# Designing a minibinder against a Fic protein

The target is the filamentation induced by cAMP protein Fic from Desulfitobacteriaceae, or possibly one domain of it. Its binding site is largely helical, with hydrophobic side chains among polar and charged ones.

Target sequence: MSKIRSILDQQYPHFDHEKYPTVYEKAAMLWYFLTKNHCFVDGNKRVGFYAASILLKINGYSDNVDDDEAYAKAIQISCSQLTGKALDTYILELSHWLKERFPK

Starting binder, 93 residues: MSEILDALLEMSDDEFEEFVSDKDIEDIVDALVIGMYFSIAENSEKYSEEKRELFRLVERIINLDPDAPDYEEERARALRDFVRSFGKFLKKI

Structure prediction before any mutation:
Amino acid sequence: MSKIRSILDQQYPHFDHEKYPTVYEKAAMLWYFLTKNHCFVDGNKRVGFYAASILLKINGYSDNVDDDEAYAKAIQISCSQLTGKALDTYILELSHWLKERFPK
Amino acid sequence: MSEILDALLEMSDDEFEEFVSDKDIEDIVDALVIGMYFSIAENSEKYSEEKRELFRLVERIINLDPDAPDYEEERARALRDFVRSFGKFLKKI
């Protein structure tokens, strides 16, 4: 099974429309879980952000993000150890961070 | 991100093939495919012909057999087609 297929299979269960109804929430969820996923070379912290950016751009949202700011956020995600409701709250806040930086 | 995409669009086919075969770049390419795949899965009904082409190209990439003797060449070609179609799509919005 290809690396991409394996990663997609790991991420597919996270796509719960009732929990993450907006594209921003789906992008935040994808960013978070890909960043925590260690399948990428040297734990590449930018992969999650790039995937989330593509998801938003294909849905018609503009990119207005400083690369250094995105990397700093990716480091914060990578260092986090959140579960349960705290994780749910963090992903919601991350979706707001994206909404401010990817306007329609 | 737009700087990376612009560089990919400007490359010759030979430069592109060498670039995507570099293990250090593979993660960036994978991120593009992953983001595209989930966007299409969320918007499968009534989408433009450009979205349909992007979806077809993503399916082509993820269904490649890594054990096939021409895997690296086929992967490079599929990714080139994907990047070109994605660039056209972004310019329309």

All structures and outcomes here come from a structure prediction model rather than measurement, so real binding may differ. Each design changes the working design, the best binder so far, and is compared with it.

1. Does G35Y+I62W tend to improve or spoil binding? It is predicted to spoil it badly. Binder G35 sits just against target A51, I54 and L55, while binder I62 packs on target I4, R5 and L8. The changed binder cannot be placed reliably. The large rings may not fit, though neither can be blamed alone. The starting binder stays.

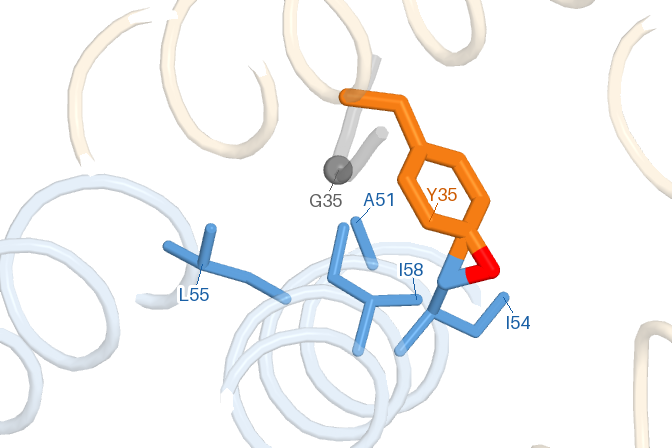
G35Y is shown near target A51, I54, L55 and I58, with the old residue gray, the new orange and the target's blue. Here and below, any dashes link polar atoms that lie close in one sampled model; the discussion ignores those that don't recur across predictions.

2. Does I28L+I61G leave affinity intact? No, predicted affinity drops. Binder I28 in helix 3 rests on target Y50, and binder I61 in helix 4 grazes target I4. No dependable pose emerges afterward. Glycine may destabilize helix 4, but its effect is not isolated, and the pair is dropped.

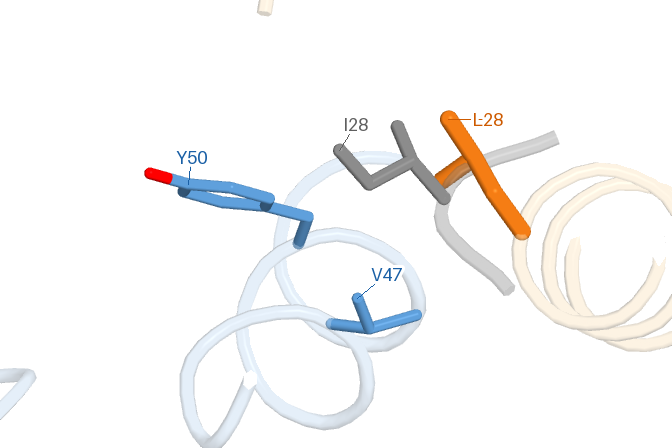
I28L is shown beside target V47 and Y50.

3. Could G35A+M36E weaken the interaction? Yes, it is expected to. Both binder positions lie in helix 3 and face hydrophobic surface, with M36 against target I58. The new placement is uncertain, but crowding at 35 or a partly buried charge at 36 could be responsible. Neither change is kept.

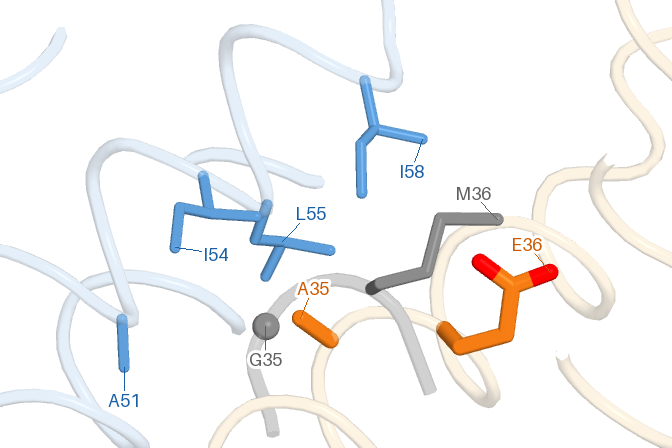
G35A+M36E is shown with target A51, I54, L55 and I58.

4. Imagine the working design with only S39A+R80A added. How would its affinity compare? Modelled affinity is lower. Binder loop residue S39 touches target L55 and I58, whereas binder R80 in helix 5 makes no lasting target contact. Without a trustworthy new pose, the cause remains open. The pair is discarded.

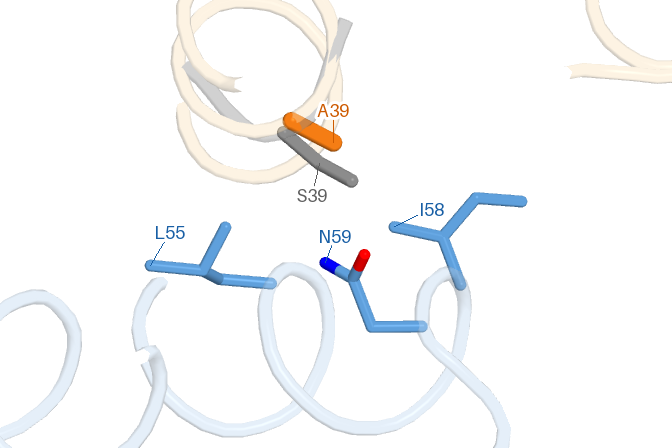
S39A is shown near target L55, I58 and N59.

5. Does K23V+L90D weaken the interaction? No, the predicted interaction is essentially unaffected. Binder position 90 in helix 5 trades packing on target K57 for a salt bridge with it, and position 23 loses a glancing contact with target V41. Binder K51 gains a hydrogen bond to the backbone of target I58. These effects may cancel, and the starting binder remains the working design.

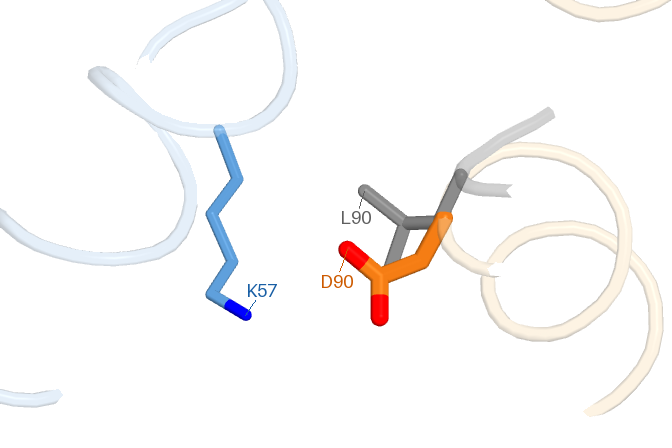
L90D is shown beside target K57.

6. Is the binder worse after E42P+I93Q? No, it is predicted to bind better. Binder loop position 42 gives up a salt bridge with target K26 and, as proline, packs on target F15. Terminal Q93, like the isoleucine before it, only brushes the target around K57 and G60. Proline may steady the loop, and glutamine may suit an exposed end, but their shares are unknown. Both carry forward.

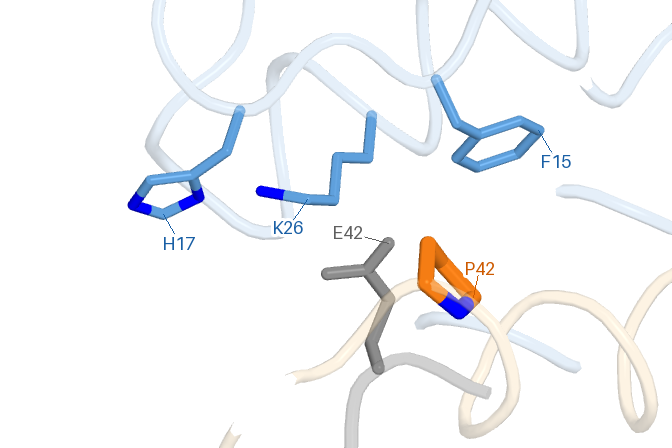
E42P is shown with target F15, H17 and K26.

7. Does F86L tend to improve or spoil binding? It improves predicted binding greatly and is kept. In helix 5, binder F86 packs on target I54 and I58, which leucine only skims. Elsewhere, the backbones of binder M1 and D24 gain hydrogen bonds to target D63 and N44 respectively, while some packing on target V47 and Y50 goes. The smaller side chain may let the binder settle more comfortably.

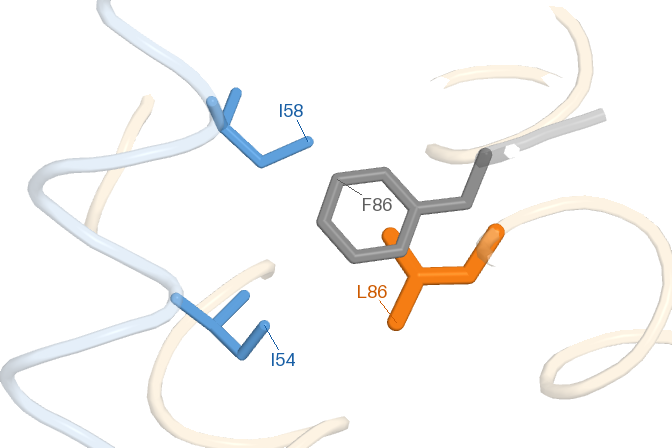
F86L is shown beside target I54 and I58.

8. Does D24H+A31R leave affinity intact? No, computed affinity falls sharply. Binder position 24 moves from target N44 to H38. Binder A31 lies against target V47, whereas arginine reaches target L34 and hydrogen-bonds to target Q11 in a shifted pose. A long, charged side chain may not fit where alanine sits. Both changes are dropped.

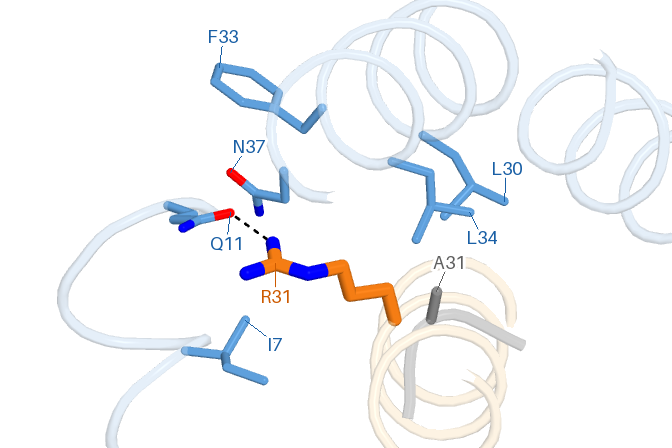
A31R is shown near target I7, Q11, L30 and L34, with the old binder overlaid on the new pose.

9. Could Q93K weaken the interaction? Yes, the model weakens it greatly. In the working design, binder Q93 now hydrogen-bonds to the backbone of target K57. Lysine holds no stable contact, and binder M1 also loses its hold on target K57 and D63. The missing bond and repulsion between lysines are plausible causes. Q93 stays.

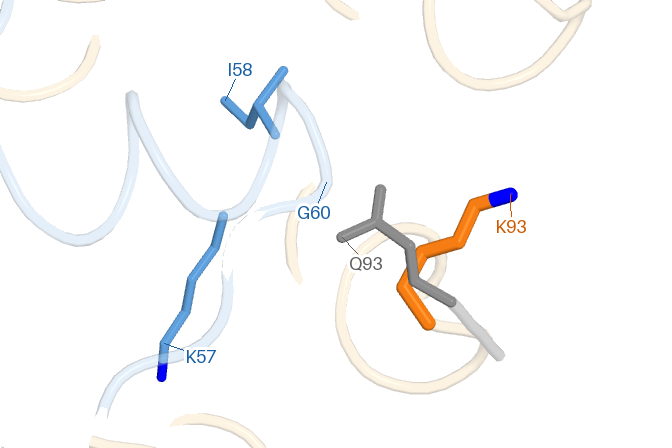
Q93K is shown with target K57, I58 and G60.

10. Imagine a binder differing from the working design only by D30Q. How would its affinity compare? It is predicted to be much lower. Binder D30 in helix 3 leans on target I4, while glutamine merely grazes target Y12. The pose shifts, and binder D24 loses its backbone bond to target N44. The contacts do not explain why the binder moves. D30 stays.

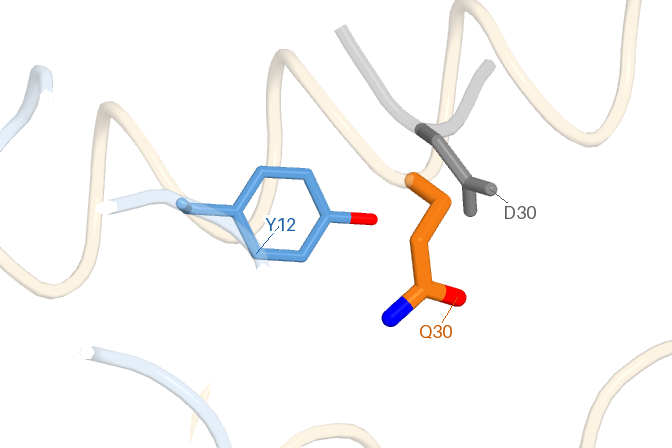
D30Q is shown near target Y12, with the old binder overlaid on the new pose.

11. Does I34K+N63G weaken the interaction? Yes, the predicted weakening is large. Binder I34 nestles among target I4, I7 and L8, but lysine lies against target F15 in a displaced pose. Binder position 63 in helix 4 loses a faint contact with target R5. A charge probably suits the hydrophobic patch poorly, though glycine may contribute. Neither is kept.

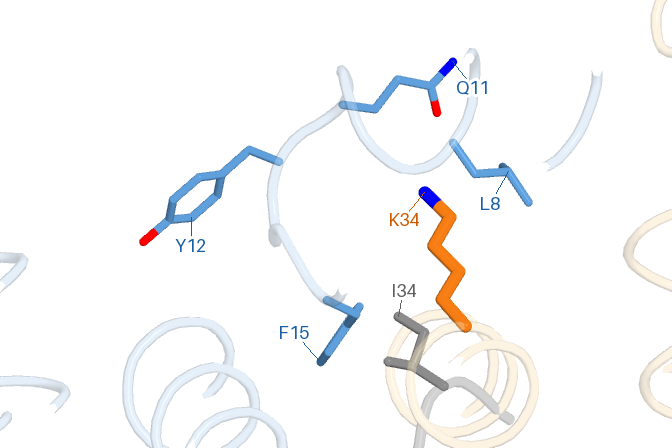
I34K is shown near target L8, Q11, Y12 and F15, with the old binder overlaid on the new pose.

12. Is the binder worse after D24A+D30Q? No, it is expected to bind about the same. Binder A24 retains the bond to target N44, which needs only its backbone. Binder Q30 here stays on target I4, so glutamine can be accommodated, although the contrast with design 10 is unexplained. The working design stands.

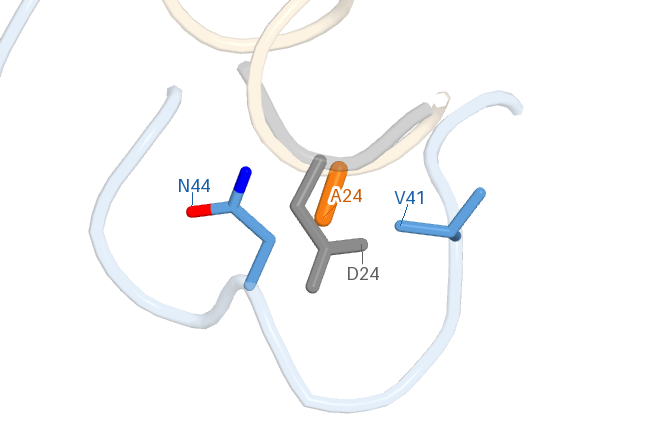
D24A is shown beside target V41 and N44.

13. Does E26D tend to improve or spoil binding? In the prediction it seems to do neither. This helix 3 position keeps its negative charge and has no persistent target contact in either form, which probably explains the tolerance. The change is not adopted.

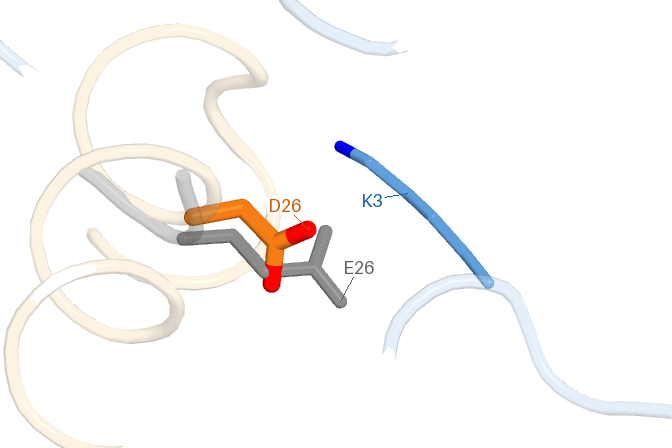
E26D is shown with target K3.

14. Does I28L+K51L leave affinity intact? No, modelled affinity drops. Binder L28 still packs on target Y50. In helix 4, binder K51 touches target I58 and hydrogen-bonds to its backbone, while leucine does neither. That loss is a plausible cause, but I28L also appears in design 2 and cannot be cleared. Both are dropped.

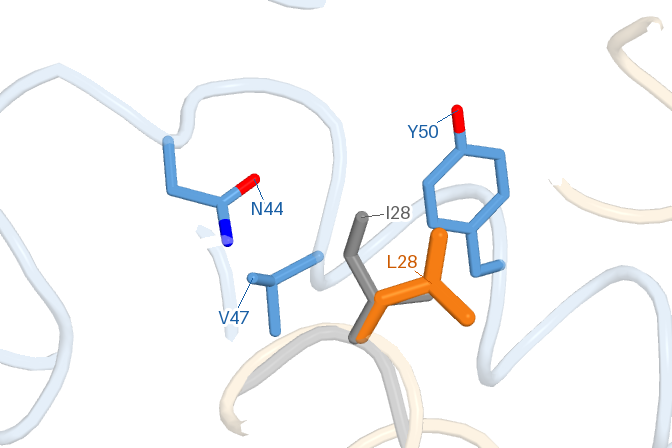
I28L is shown with target N44, V47 and Y50.

15. Could D27E+L86A weaken the interaction? Yes, it is predicted to weaken it severely. Binder E27 keeps the salt bridge with target K3 and packing on target F40, but hydrogen-bonds to target N44 instead of the backbone of target V41. Binder A86 no longer reaches target I54 or I58. Glutamate may be too long, alanine too small, or both. Neither is kept.

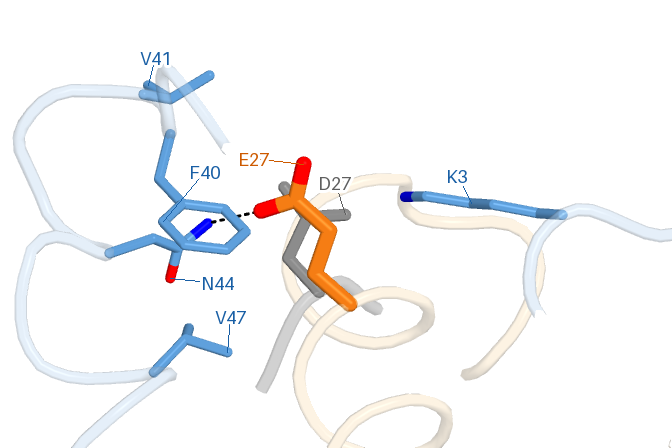
D27E is shown among target K3, F40, V41, N44 and V47.

16. Imagine the working design altered only by D24E+L32F. How would its affinity compare? Predicted affinity is higher. Binder E24 keeps the backbone bond to target N44, and binder F32, like leucine, packs on target Y50 and I54. Binder M1 and I4 gain contact with target Y50, though M1 loses its bond to target D63. The aromatic ring may cover this patch better, but neither change is tested alone. Both carry forward.

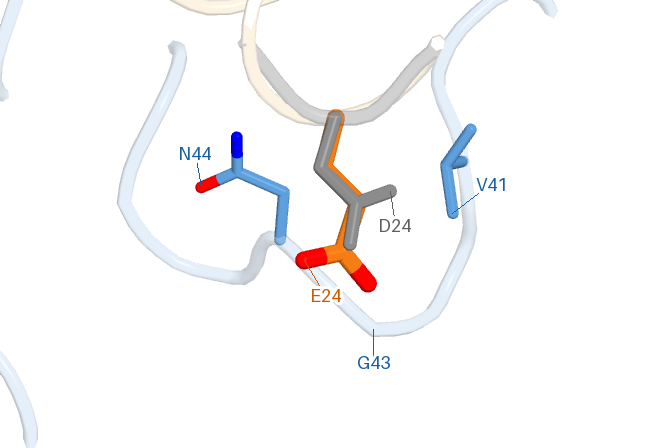
D24E is shown near target V41, G43 and N44.

The best overall is design 16, which carries D24E+L32F+E42P+F86L+I93Q. It is predicted to bind far better than the start, with a confidently modelled interface.

Final sequence: MSEILDALLEMSDDEFEEFVSDKEIEDIVDAFVIGMYFSIAPNSEKYSEEKRELFRLVERIINLDPDAPDYEEERARALRDFVRSLGKFLKKQ

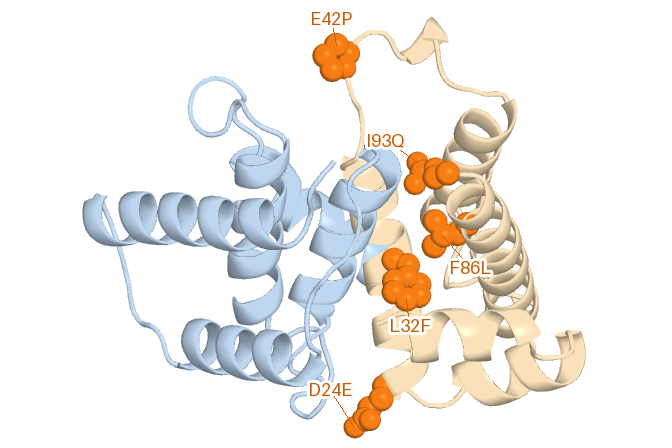
The final complex is shown with the target pale blue, the binder pale orange and side chains differing from the start as orange spheres.

The predictions favor a hydrophobic face on binder helix 3. Binder I34 and F38 cover the region around target L8 and L30, while binder I28, F32 and M36 cover target Y50, I54 and I58. Small residues appear preferable at binder positions 31 and 35, although that evidence comes from paired changes. At binder position 86, leucine is clearly favored over phenylalanine.

Around this face, the favored binder has D27 pairing with target K3, a backbone bond from position 24 to target N44, and proline at 42. Binder K51 and Q93 donate hydrogen bonds to the target backbone at I58 and K57. The predictions argue for keeping binder D30, and for avoiding charge in the hydrophobic face, bulk at 31 and 35, and lysine at 93.